# Side-chain changes in a nanobody against a phage terminase small subunit

The target is a bacterial phage terminase small subunit of the P27 family.

Target sequence: MKSPAPPKHLSAEARRWWRRLVSEYDITDEAGLLLLLAALEAFDRMRDAQAEIGRDGIVTLDRFGQRKPHPACVIERDARAQMLAALRALNLDLEPVRDAPGRPPGR

Starting nanobody, numbered sequentially along the chain: QLQLVESGGGLVQAGGSLRLSCTASGSFDLAGWFRQGPGKEREFVAYINFLFDIIYYADSVKGRFTISRDNAKNTLYLQMNSLKSEDTAVYYCAALNYRQETEFVWGKGTRVTVSS

A model of the two together, with the target as the first chain:
Amino acid sequence: MKSPAPPKHLSAEARRWWRRLVSEYDITDEAGLLLLLAALEAFDRMRDAQAEIGRDGIVTLDRFGQRKPHPACVIERDARAQMLAALRALNLDLEPVRDAPGRPPGR
Amino acid sequence: QLQLVESGGGLVQAGGSLRLSCTASGSFDLAGWFRQGPGKEREFVAYINFLFDIIYYADSVKGRFTISRDNAKNTLYLQMNSLKSEDTAVYYCAALNYRQETEFVWGKGTRVTVSS
Repeated sequence: MKSPAPPKHLSAEARRWWRRLVSEYDITDEAGLLLLLAALEAFDRMRDAQAEIGRDGIVTLDRFGQRKPHPACVIERDARAQMLAALRALNLDLEPVRDAPGRPPGR
Repeated sequence: QLQLVESGGGLVQAGGSLRLSCTASGSFDLAGWFRQGPGKEREFVAYINFLFDIIYYADSVKGRFTISRDNAKNTLYLQMNSLKSEDTAVYYCAALNYRQETEFVWGKGTRVTVSS
């Protein structure tokens, strides 16, 4: 029995999470897989924002030389919230599914 | 509660085109098209994540099908070109608004038959 392959537009890190989560929680329904995809797309956007912040710092200067948060800080916050919303819709608990069939679909 | 109504299905010859519509009662964050062929399990066709402007297609339809949205009408479209007999199925739209729903909402489906 083969797990569904991670979509190619996901980052390598997100694809590793896809494979792990599909295996640990036995995600086989198409709605659940779509929610996992949405969560990992948000994860990648969150990571992109974190990389920008890491490069530039969490505070930038406006045209008057005053300190303000890096614009990517909002992007990171929003992406994290969307990732968590998708994971909640997927109804993942904290423990992996054992060798029994079927975890609840993403409801 | 979000409600979805598909339309645009019908009979078409192989090589032809159809456009499916899915009209939603409100806005949505994620949406997609699925299909179920005779004697087969329902399968993914196309997906749109409006929060990040990401579109993703199943390999079997890539290059032939296009998913799109008319925001003013809360309508999702699936433009299907170069249709093949294997595209014969009931097509379902599904959508989710994270603020209102905890699971995808599904339409009733619209039938597409591709004759050889």

Every structure and outcome here comes from prediction, and none from measurement.

1. Here's my read on the binder's Tyr47→Ile: probably a large loss in predicted affinity. In the starting design, our first reference, the tyrosine lies against target Leu34, Leu37 and Glu41 and hydrogen-bonds to that glutamate. Isoleucine has neither the reach nor the hydroxyl, which may be why this candidate cannot be reliably placed on the target.

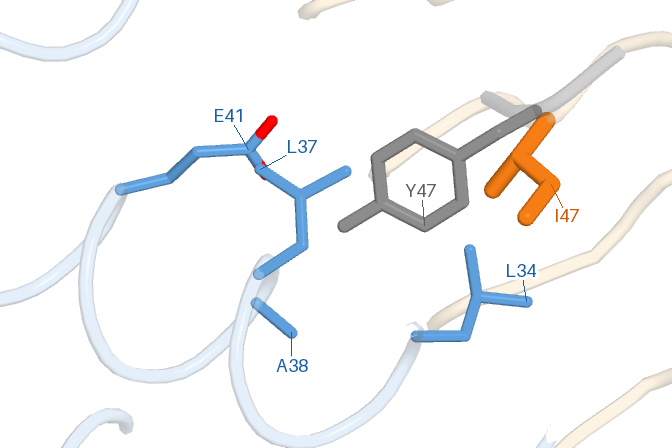
Tyr47→Ile laid onto the earlier pose, with the old side chain gray, the new one orange, and target Leu34, Leu37, Ala38 and Glu41 blue. In every panel, a dashed line is a polar contact in that particular model; the discussion ignores those that don't recur across predictions.

2. Put simply, Tyr98→Leu is predicted to make the binder stick more tightly, and this candidate becomes the reference. Both side chains cover target Ala85 and Ala86, and a compact aliphatic group plausibly suits those methyls. Elsewhere, the backbone of binder Phe44 gains a hydrogen bond to target Glu30 and binder Ile54 meets target His9, while binder Phe52 loses its backbone hydrogen bond with target Arg45 and its contact with Gln82.

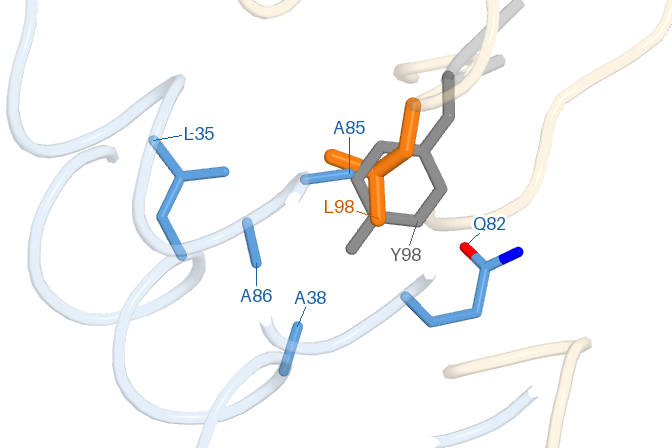
Tyr98→Leu beside target Gln82, Ala85 and Ala86.

3. Now, when it comes to Phe52→Leu, modelled binding gets better, so the change is carried forward. Leucine stays against target Glu41, Ala42 and Arg45, gives up Ala79 and restores the backbone hydrogen bond with Arg45. The smaller side chain may let the loop settle more comfortably, although the contacts just gained by binder Phe44 and Ile54 disappear.

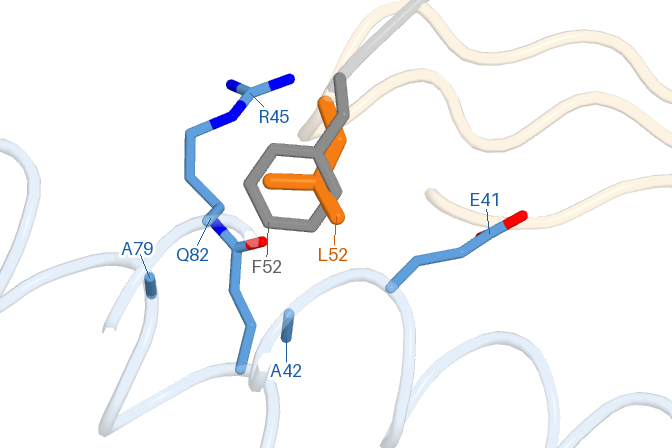
Phe52→Leu among target Glu41, Ala42, Arg45 and Ala79.

4. My read on Thr102→Asn is no real difference in predicted affinity, and the reference keeps threonine. Threonine rests on target Ala89, whereas asparagine only grazes it, suggesting that this contact contributes little.

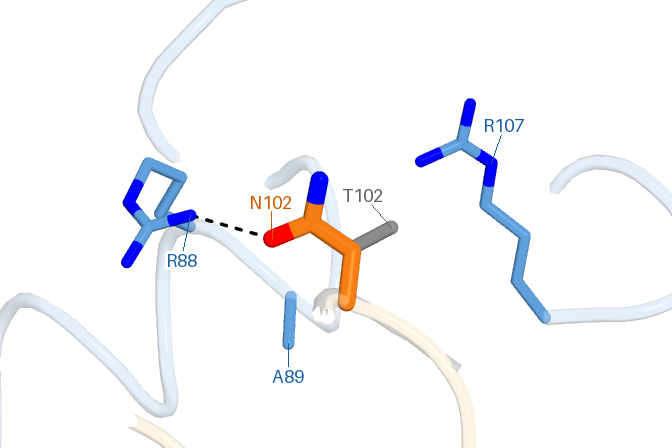
Thr102→Asn near target Arg88, Ala89 and Arg107.

5. In short, Asn49→Arg is expected to make the binder hold far less tightly. Asparagine hydrogen-bonds to target Glu41, and with arginine no dependable arrangement of the complex emerges. A salt bridge looks possible on paper, but binder Tyr47, Leu52 and Ile54 already surround that glutamate, so I suspect there is no room for a long side chain.

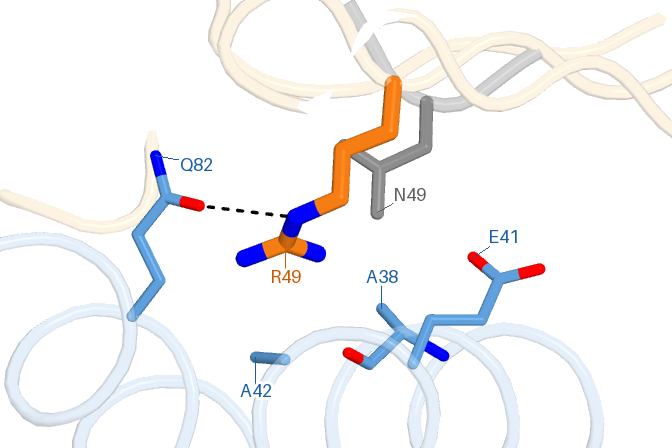
Asn49→Arg with target Ala38, Glu41, Ala42 and Gln82.

6. As for Phe104→His, computed binding gets much worse. Histidine touches the same target residues as phenylalanine, Ala31, Leu34 and Leu35, and binder Leu96 even closes in on Leu35. The likely cost is chemical, since a polar ring gives up water to lie on side chains that offer it no hydrogen bond.

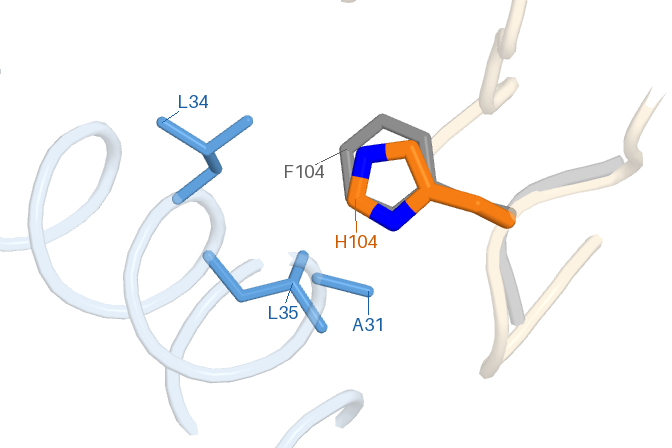
Phe104→His against target Ala31, Leu34 and Leu35.

7. I read Phe104→Leu as a loss in predicted affinity. Leucine retains target Ala31 and Leu34 but no longer reaches Leu35, and binder Thr102 comes off target Ala89. A new salt bridge from binder Asp59 to target Lys8 does not compensate. Hydrophobicity alone seems insufficient here.

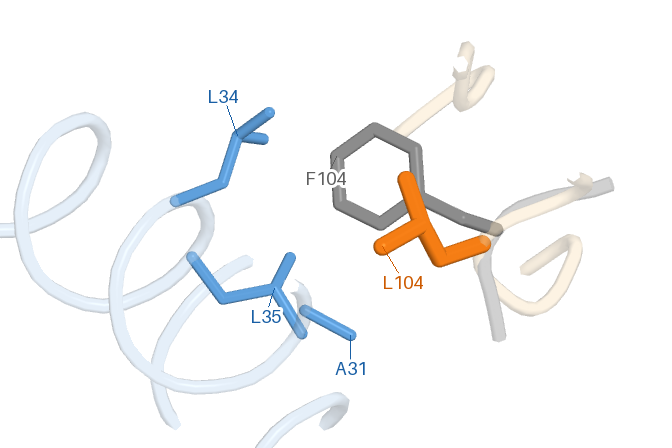
Phe104→Leu beside target Ala31, Leu34 and Leu35.

8. Put simply, Tyr56→Glu loosens the binder's predicted grip. Tyrosine lies against Pro7 and His9 in a target loop, while glutamate keeps His9, adds a hydrogen bond to it and loses Pro7. An aromatic face against proline is apparently worth more than this polar bond.

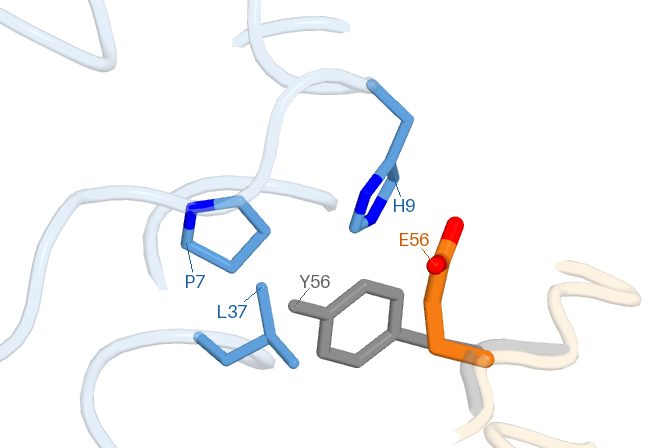
Tyr56→Glu near target Pro7, His9 and Leu37.

9. When it comes to Leu96→Ile, modelled binding improves, and this candidate becomes the reference. Either isomer only brushes target Leu35, so the local contact does not explain it. The gains lie elsewhere: binder Asn49 hydrogen-bonds to target Gln82, binder Leu51 meets target Asp78, and binder Tyr56 reaches target Leu37. Branching nearer the backbone may subtly alter how the nanobody sits.

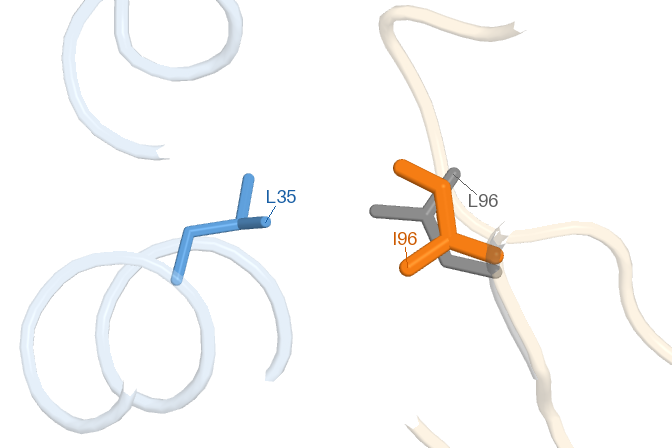
Leu96→Ile next to target Leu35.

10. Here's my read on Gln100→Ile: probably no real difference in computed affinity, so glutamine stays. Neither side chain makes lasting contact with the target, and the added hydrophobic surface presumably goes unused.

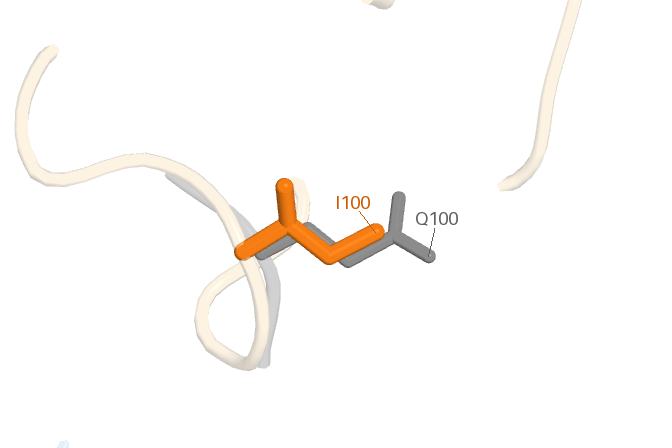
Gln100→Ile, with no target residue close enough to be drawn.

11. Plainly put, Phe104→Met is predicted to make the binder stick less tightly. Methionine still spans target Ala31, Leu34 and Leu35. Binder Leu30 and Ile96 gain contact with target Leu34 and Leu35 respectively, but binder Phe44 leaves target Leu34 and binder Leu51 leaves target Asp78. Taken with histidine and leucine, this suggests that the patch prefers a side chain both flat and nonpolar.

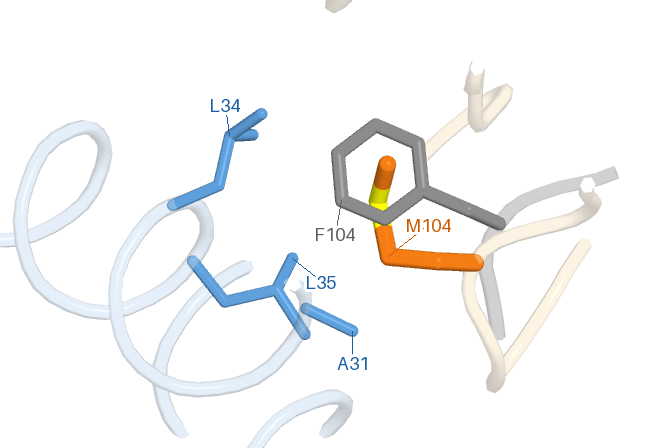
Phe104→Met against target Ala31, Leu34 and Leu35.

12. With Leu98→Phe, predicted binding stays about where it was, and the reference keeps leucine. The ring holds target Ala85 and Ala86 and adds Leu35, and the backbone of binder Phe44 again hydrogen-bonds to target Glu30, all without clear benefit. Since a ring is tolerated, the earlier tyrosine's drawback may have been its hydroxyl, though the surrounding sequence has changed since then.

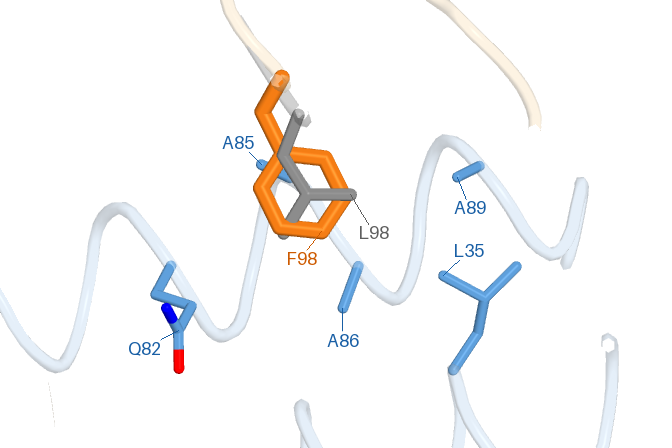
Leu98→Phe among target Leu35, Ala85, Ala86 and Ala89.

13. My read on Leu30→Gln is a large loss in predicted affinity. Leucine sits on target Ala38, whereas the glutamine candidate yields no trustworthy binding geometry. I infer that a polar amide is poorly accommodated over this small nonpolar residue.

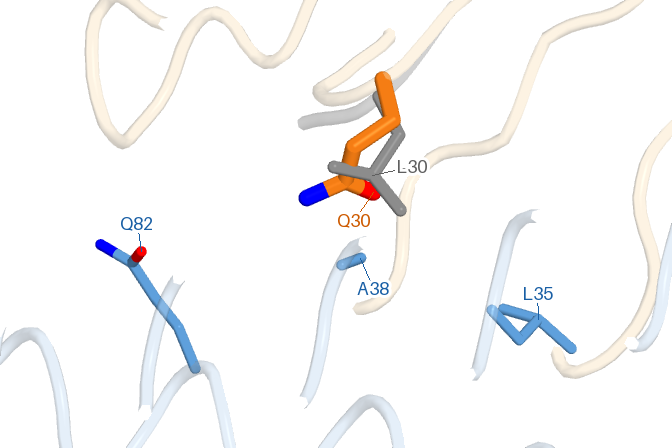
Leu30→Gln near target Leu35, Ala38 and Gln82.

14. Simply put, Asp29→His is expected to weaken the binder's hold. Aspartate only skims target Gln82, and histidine has no persistent partner. Yet binder Leu51, Tyr56 and Leu98 lose target Asp78, Leu37 and Ala86 respectively, so the effect looks indirect, perhaps through the shape of the loop.

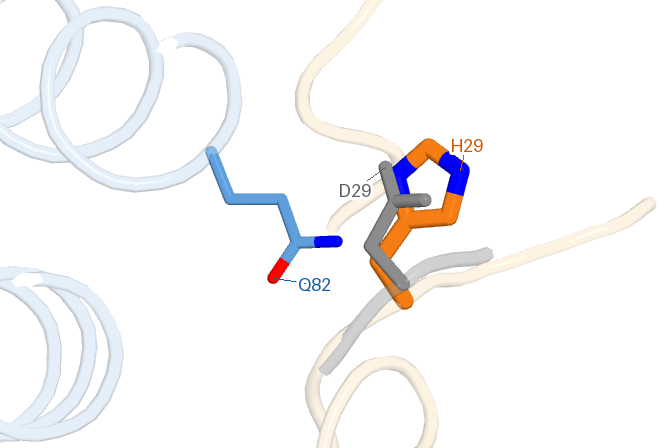
Asp29→His beside target Gln82.

15. Now, when it comes to Leu30→Tyr, modelled binding gets worse. Tyrosine still covers target Ala38, and binder Arg42 gains a salt bridge to target Glu30, but the contacts that arrived with binder Ile96, to target Gln82, Asp78 and Leu37, are lost. The bulkier, more polar side chain may nudge the binder out of position.

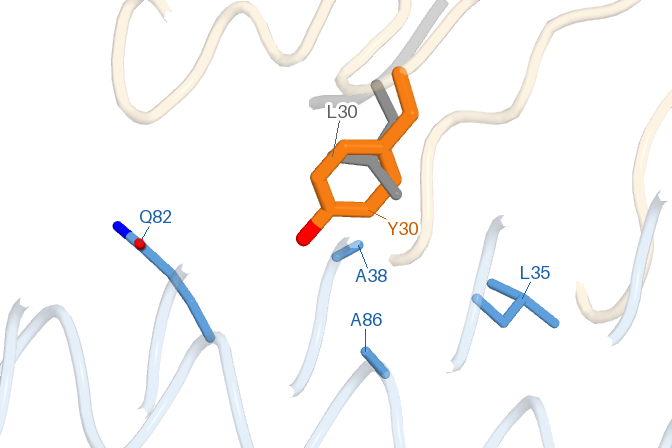
Leu30→Tyr with target Leu35, Ala38, Gln82 and Ala86.

16. I read Tyr47→Trp as a large loss in computed affinity. Tryptophan keeps target Leu34, Leu37 and Glu41, hydrogen bond included, and adds Ala38. Binder Arg42 pairs with target Glu30 and binder Leu52 reaches target Gln82, but binder Phe44, Leu51 and Tyr56 lose target Leu34, Asp78 and Leu37 respectively. The larger ring probably displaces its neighbours, and with isoleucine also faring badly, the site appears closely matched to tyrosine.

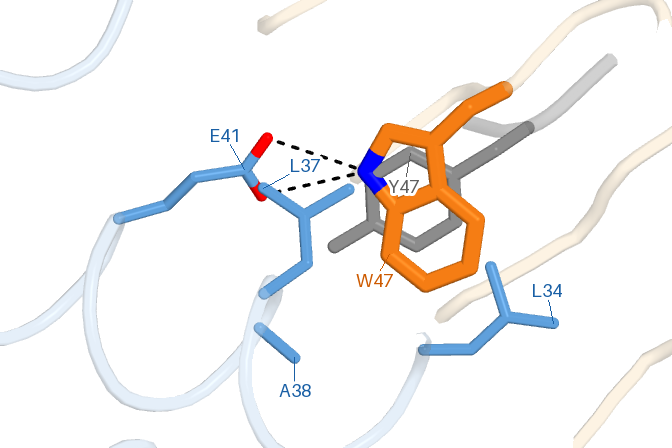
Tyr47→Trp against target Leu34, Leu37, Ala38 and Glu41.

The best design is candidate 9, which carries Tyr98→Leu, Phe52→Leu and Leu96→Ile. It is predicted to bind far better than the start, with a confidently modelled interface.

Final nanobody: QLQLVESGGGLVQAGGSLRLSCTASGSFDLAGWFRQGPGKEREFVAYINFLLDIIYYADSVKGRFTISRDNAKNTLYLQMNSLKSEDTAVYYCAAINLRQETEFVWGKGTRVTVSS

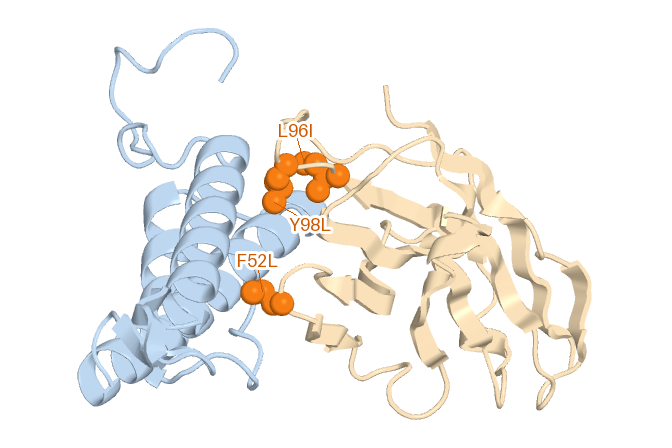
The whole final complex, with the target pale blue, the binder pale orange, and binder Leu52, Ile96 and Leu98 as orange spheres.

The predictions favor a closely fitted, mostly hydrophobic surface against the target's helices, with a polar centre at target Glu41. There they call for the hydrogen bonds of binder Tyr47 and the short Asn49. Around that centre, they favor binder Phe104 over target Ala31, Leu34 and Leu35, binder Leu30 on target Ala38, and binder Tyr56 against target Pro7 and His9. Leucine suits binder position 52, leucine or phenylalanine suits 98, and isoleucine at 96 seems to help indirectly. Positions 100 and 102 are indifferent to the changes tried.

The models argue against polar replacements at binder positions 30 and 104, extra bulk at 30, 47 or 49, losing the rings at 47, 56 or 104, and histidine in place of Asp29. A new hydrogen bond or salt bridge is not enough to improve predicted binding when established packing is lost along with it.